Biochemist: The target is acetolactate synthase from Xanthomonadales: MRRMSCSLVLALDRAEGALLRVLGTIERRGWDVLAVNAASDAQAYTVNLTLGGSRDPEILCRQLQRLVDVQEVRLVGEG

The starting nanobody, numbered sequentially like the target, is: EVQLVESGGGLVQPGGSLTLSCAASGFSSTRSSIAWYRQAPGKKRELVAGIDAGGSTKYMDSVKGRFTISRDNAKNSVYLQMNSLRAEDTAVYYCARVIIFEGSKKWEADSWGQGTLVTVSS

Structural biologist: All structures and binding changes here are computed predictions rather than measurements.

Biochemist: The first trial swaps R31Y, S33K, I100Y and G103M into the binder. R31 touches target A44 and Q71, S33 hydrogen-bonds to E72, I100 pairs with the V73 and L75 backbone, and G103 grazes L75. How does this look for binding?

Structural biologist: Poor; predicted binding deteriorates sharply. No reliable pose emerges, so contacts cannot tell us why.

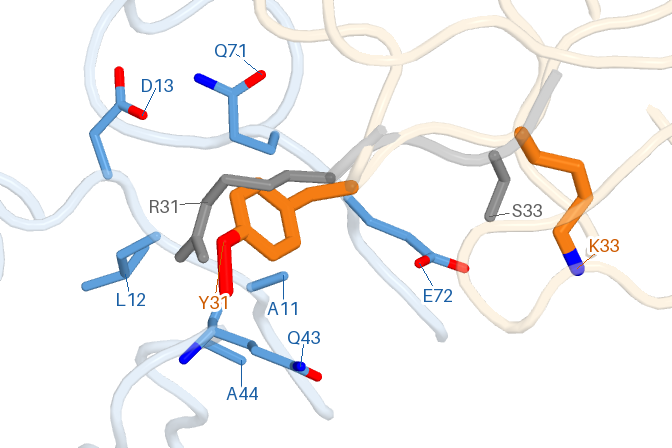
R31Y and S33K near target A44, Q71 and E72, with old side chains gray, new ones orange and target residues blue. Only one of the repeated predictions is pictured each time, with dashes for its possible hydrogen bonds; the text follows the consensus of the predictions, so the two can differ.

Biochemist: S32 hydrogen-bonds to target Q71 and S33 to E72, F101 rests against E58, C61 and L75, and E108 salt-bridges R62. Does the S32R, S33Y, F101N, E108Y variant bind less or more avidly than the start?

Structural biologist: Far less avidly, by prediction. Its placement is uncertain, leaving the cause open.

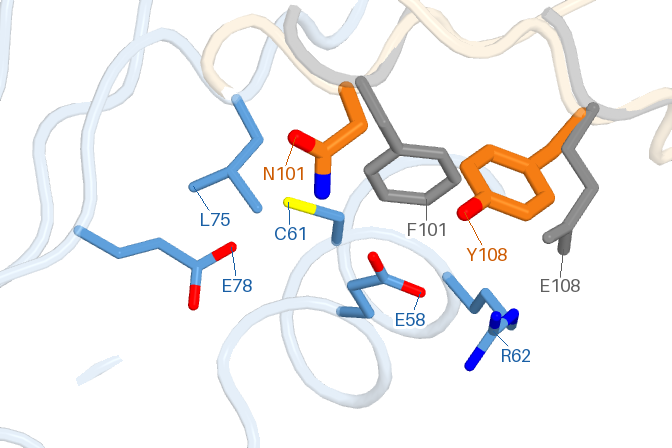
E108Y and F101N, overlaid on the earlier pose, near target E58, C61, R62 and L75.

Biochemist: R31 lies against target A44 and Q71, and K106 salt-bridges E58. Would ordering R31I with K106R give me a better binder?

Structural biologist: Yes, a better predicted binder, which becomes the incumbent. R106 keeps the bridge, I31 only brushes Q71, and binder R97 gains a hydrogen bond to the target's V70 backbone while D110 loses one to Q65. These contacts don't clearly explain the gain.

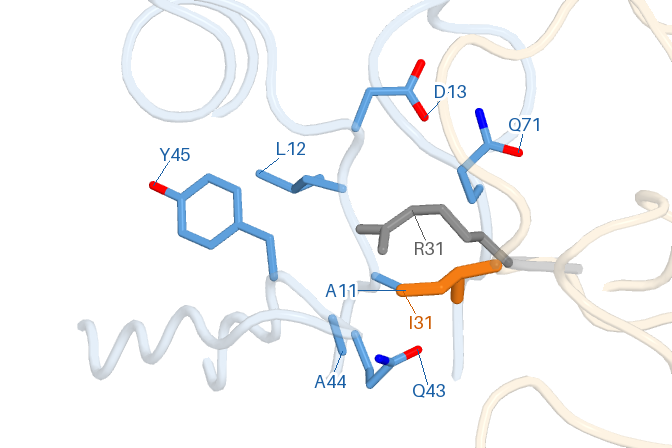
R31I near target A44 and Q71.

Biochemist: D52 salt-bridges target R74, and F101 covers E58, C61 and L75. What happens if we go with D52M and F101N?

Structural biologist: Modelled binding gets much weaker. M52 touches E72 and R74, N101 holds only a hydrogen bond to E58, and binder R106 loses its bridge. Uncovering hydrophobic C61 and L75 may be costly.

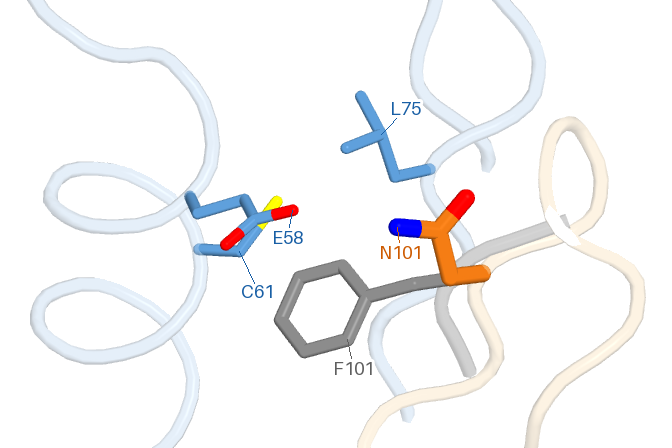
F101N near target E58, C61 and L75.

Biochemist: S28 hydrogen-bonds to target D13, I31 brushes Q71, R97 bonds to the Q65 and V70 backbone, and I100 pairs with V73 and L75. What is the net effect of S28K, I31Q, R97N and I100Y?

Structural biologist: A large predicted loss, with no dependable pose to interpret. Asparagine may be too short to replace arginine's hydrogen bonds.

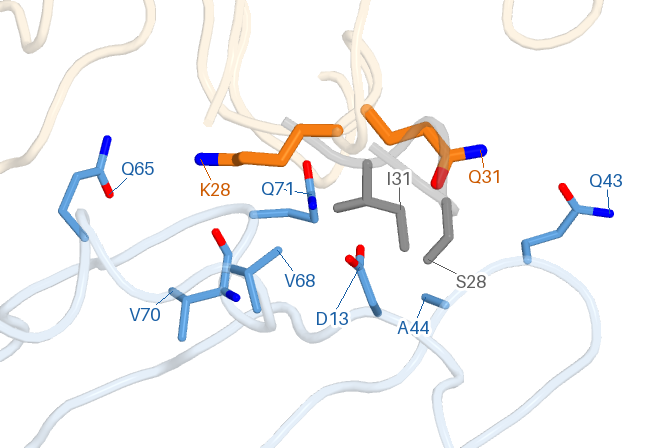
S28K and I31Q, overlaid on the earlier pose, near target D13, A44 and Q71.

Biochemist: S33 touches target E72, and I99 nestles among C61, R62, Q65 and V73. How do S33N and I99Q look?

Structural biologist: Poor; computed binding deteriorates greatly. N33 still touches E72, while Q99 hydrogen-bonds to Q65 and the C61 backbone but leaves V73. This spot between helix and strand probably prefers a hydrophobic side chain.

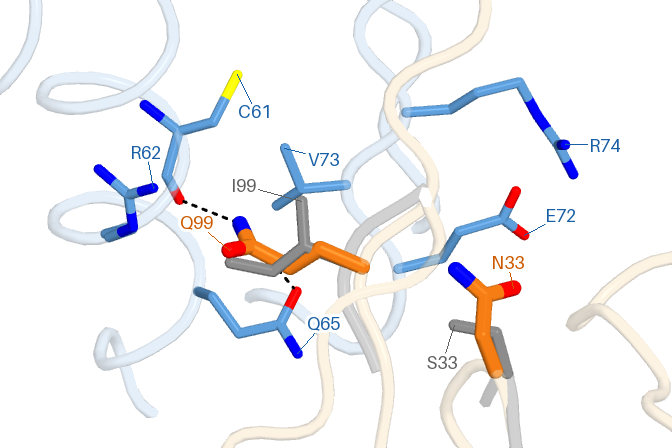
I99Q and S33N near target C61, Q65, E72 and V73.

Biochemist: S28 bonds to target D13, F101 covers E58, C61 and L75, G103 skims L75 and V76, and D110 touches Q65. With S28T, F101Y, G103T and D110T, is binding less or more avid?

Structural biologist: More avid in the model, so these swaps carry forward. Y101 preserves the ring's contacts, T110 hydrogen-bonds to Q65, and T28 gives up D13. T103 lies along target L75 through E78 and hydrogen-bonds to E78, plausibly filling space that glycine leaves empty, though no swap is isolated.

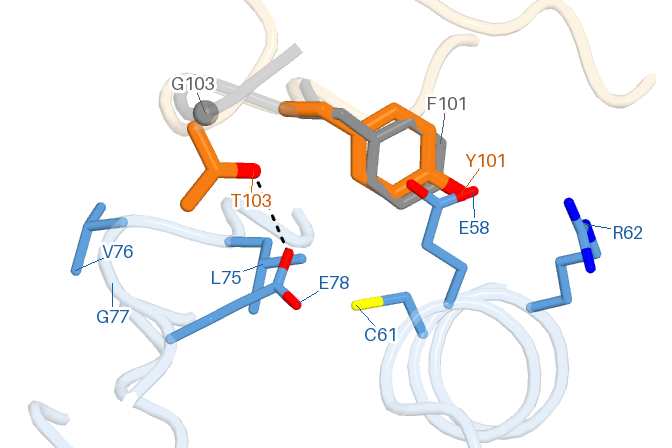
F101Y and G103T near target E58, C61, L75 and E78.

Biochemist: S33, T103 and T110 hydrogen-bond to target E72, E78 and Q65 respectively, and I100 leans on E72 and R74. Would S33R, I100L, T103Y and T110I give me a better binder?

Structural biologist: No, a much worse one is predicted. R33 salt-bridges E72 and Y103 bonds to target E58, but L100 leaves E72 and both threonines' hydrogen bonds vanish. R33 may also repel nearby target R74, which loses its bridge to binder D52.

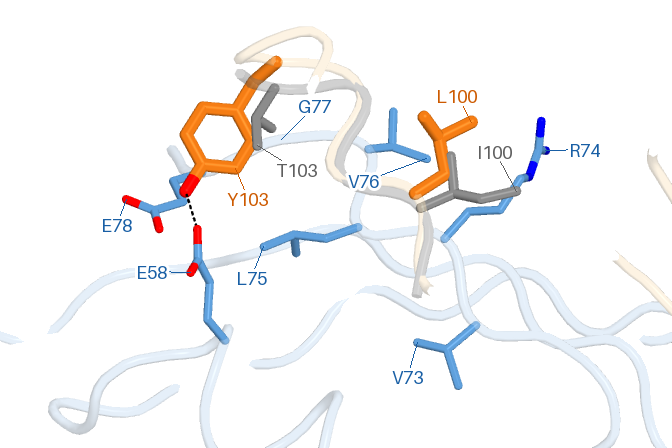
T103Y and I100L near target E58, R74, L75 and G77.

Biochemist: S32 grazes target Q71, R97 bonds to the Q65 and V70 backbone, I100 touches E72 and R74, and T103 bonds to E78. What happens with S32R, R97F, I100W and T103L?

Structural biologist: Expected binding gets far weaker. R32 picks up the backbone bonds that F97 cannot make, but L103 loses the E78 bond, and binder D52 and E102 lose their bridges to R74. Bulky W100 may disturb that arginine.

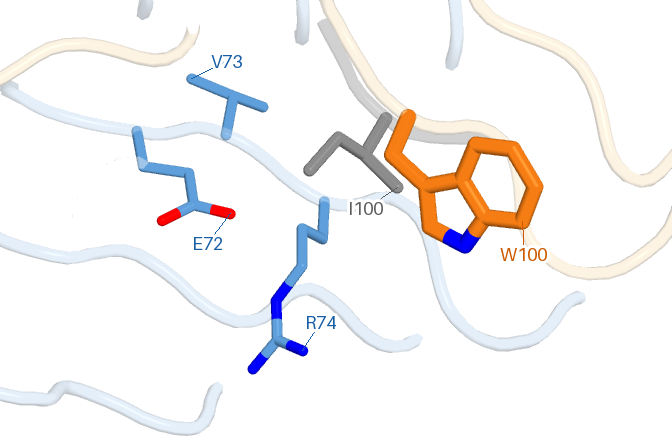
I100W near target E72, V73 and R74.

Biochemist: The backbones of A53 and V98 hydrogen-bond to target E72 and Q65 respectively. What is the net effect of A53S and V98T?

Structural biologist: Essentially none is predicted, so the incumbent stays. S53 adds a hydrogen bond to E72, perhaps worth little in competition with water, and both backbone bonds persist.

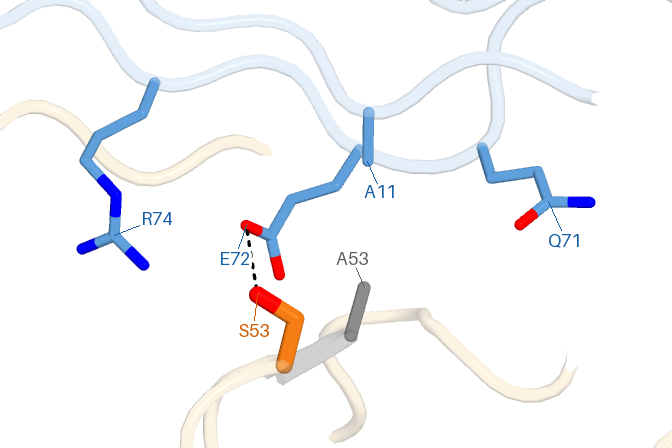
A53S near target Q71, E72 and R74.

Biochemist: S29 has no lasting contact, S33 bonds to target E72, D52 bridges R74 close to E72, and I100 touches both. How do S29V, S33A, D52I and I100V look?

Structural biologist: Promising: predicted binding improves, making this the incumbent. A33 touches E72, I52 and V100 rest on R74, and V29 stays free. Binder I31 and S32 also engage target Q71 more closely. Removing a negative charge beside E72 might outweigh the lost salt bridge, but the credit belongs to the set.

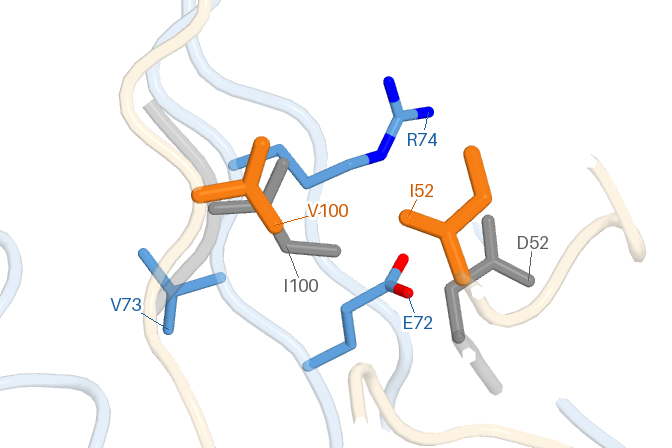
I100V and D52I near target E72, V73 and R74.

Biochemist: F27 brushes target Q71, I52 touches R74, Y101 covers E58, C61 and L75, and S104 grazes E58. Does the F27W, I52L, Y101L, S104T variant bind less or more avidly?

Structural biologist: Much less avidly, as modelled. W27 has no stable contact, L52 moves to target E72, T104 changes little, and L101 misses C61. A broad ring may span that patch better.

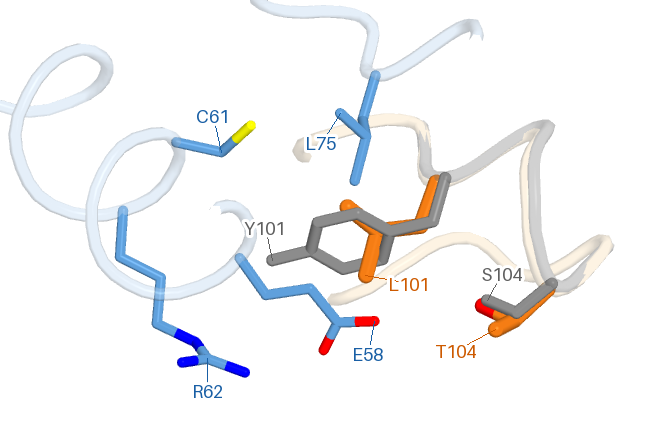
Y101L and S104T near target E58, C61 and L75.

Biochemist: F27 skims target Q71, S32 hydrogen-bonds to it, V100 pairs with the strand, and R106 bridges E58. Would F27R, S32M, V100Y and R106D give me a better binder?

Structural biologist: No, a far worse predicted binder. R27 bonds to the target's V68 and V70 backbone and Y100 keeps the pairing, but M32 loses the Q71 bonds. D106 disengages, plausibly repelled by E58.

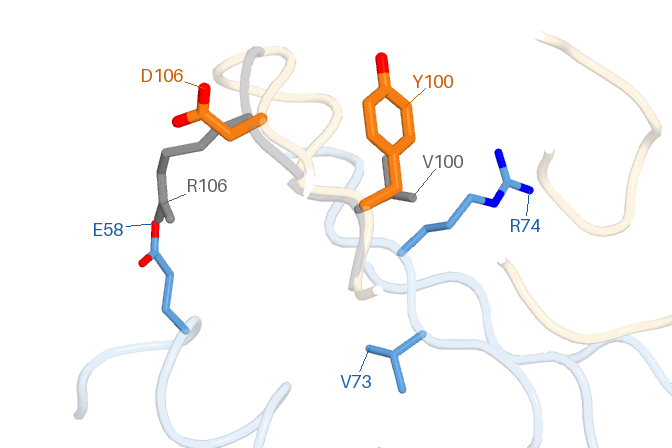
V100Y and R106D near target E58, V73 and R74.

Biochemist: Y101 sits on target E58, C61 and L75, while S104 just reaches E58. What happens with Y101H and S104D?

Structural biologist: Computed binding gets much weaker, without a trustworthy pose. A smaller, more polar ring or an added acid near E58 could be responsible.

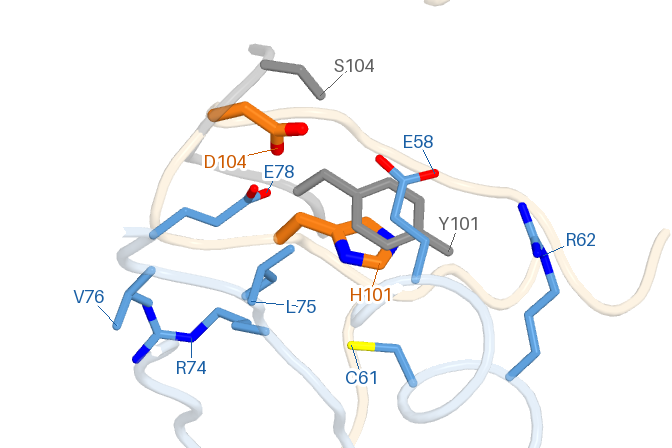
Y101H and S104D, overlaid on the earlier pose, near target E58, C61 and L75.

Biochemist: I31 touches target A44 and Q71, Y101 covers the C61 patch, E102 bridges R74, and R106 bridges E58. What is the net effect of I31V, Y101R, E102D and R106K?

Structural biologist: A large predicted loss. The binder cannot be placed reliably, so blaming the missing aromatic ring is only a guess.

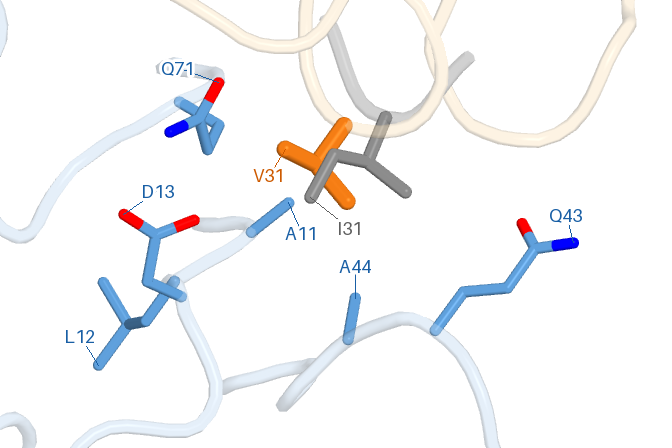
I31V, overlaid on the earlier pose, near target A44 and Q71.

Biochemist: V29 is free, S32 bonds to target Q71, R106 bridges E58, and T110 bonds to Q65. How do V29S, S32Q, R106K and T110G look?

Structural biologist: Poor; modelled binding deteriorates markedly. S29 reaches target D13 and Q71, and K106 keeps the bridge. However, Q32 loses the bond to Q71's backbone and G110 releases Q65, which may both contribute.

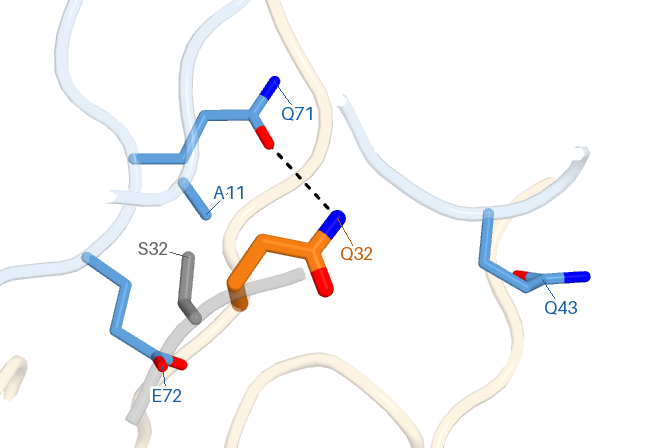
S32Q near target Q71 and E72.

Biochemist: F27 and T30 graze target Q71 and Q43 respectively, E102 holds R74, L75 and V76, and R106 bridges E58. With F27S, T30W, E102D and R106H, is binding less or more avid?

Structural biologist: Far less avid, by prediction. The pose shifts, and none of the new residues holds a contact. Aspartate and histidine may be too short to sustain the bridges, and histidine is mostly uncharged.

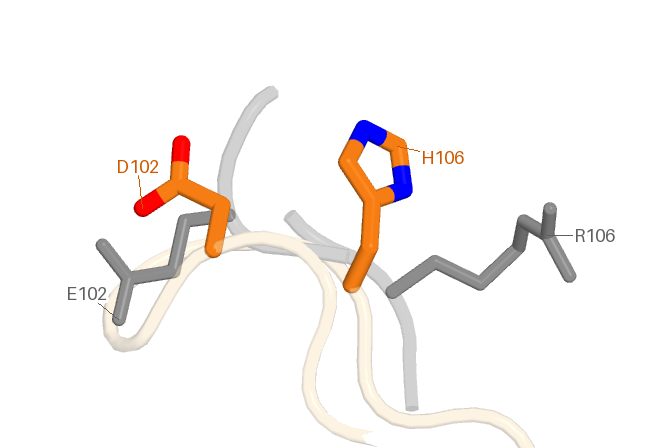
E102D and R106H, with the old binder overlaid on the new pose and no target residue close enough to draw.

Biochemist: Which design is best overall?

Structural biologist: The one carrying S28T, S29V, R31I, S33A, D52I, I100V, F101Y, G103T, K106R and D110T, with a confidently modelled interface and far better predicted binding than the start: EVQLVESGGGLVQPGGSLTLSCAASGFTVTISAIAWYRQAPGKKRELVAGIIAGGSTKYMDSVKGRFTISRDNAKNSVYLQMNSLRAEDTAVYYCARVIVYETSKRWEATSWGQGTLVTVSS

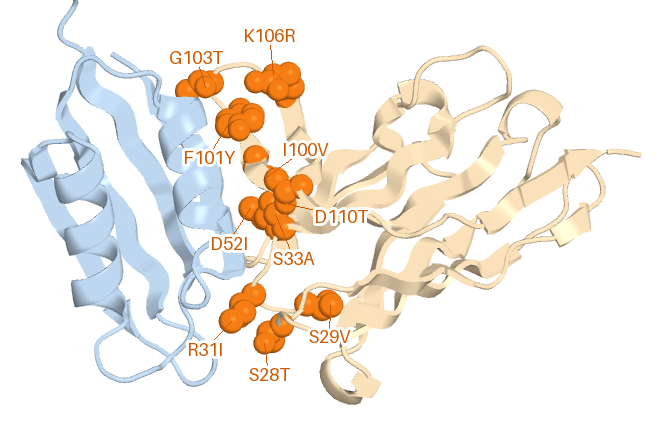
The final complex, with the target pale blue, the binder pale orange and changed side chains as orange spheres.

Biochemist: What does this target want from a binder?

Structural biologist: The predictions favor a CDR3 loop whose backbone at positions 100 and 102 pairs with the target's V73 to L75 strand. Around that, they favor hydrophobic I99, beta-branched valine or isoleucine at 100, phenylalanine or tyrosine at 101, and threonine at 103. Binder E102, R106 and E108 complement the charges of target R74, E58 and R62, while binder R97 and T110 hydrogen-bond to target Q65.

In the other loops, they favor serine at 32 against target Q71, a small residue at 33 beside E72, and isoleucine at 52 on R74. They disfavor enlarging 32 or 33, an aromatic at 100, a polar residue at 99, losing the six-membered ring at 101, and shortening the charged side chains to aspartate at 102 or 106. Because the swaps all come in groups, each preference remains an inference.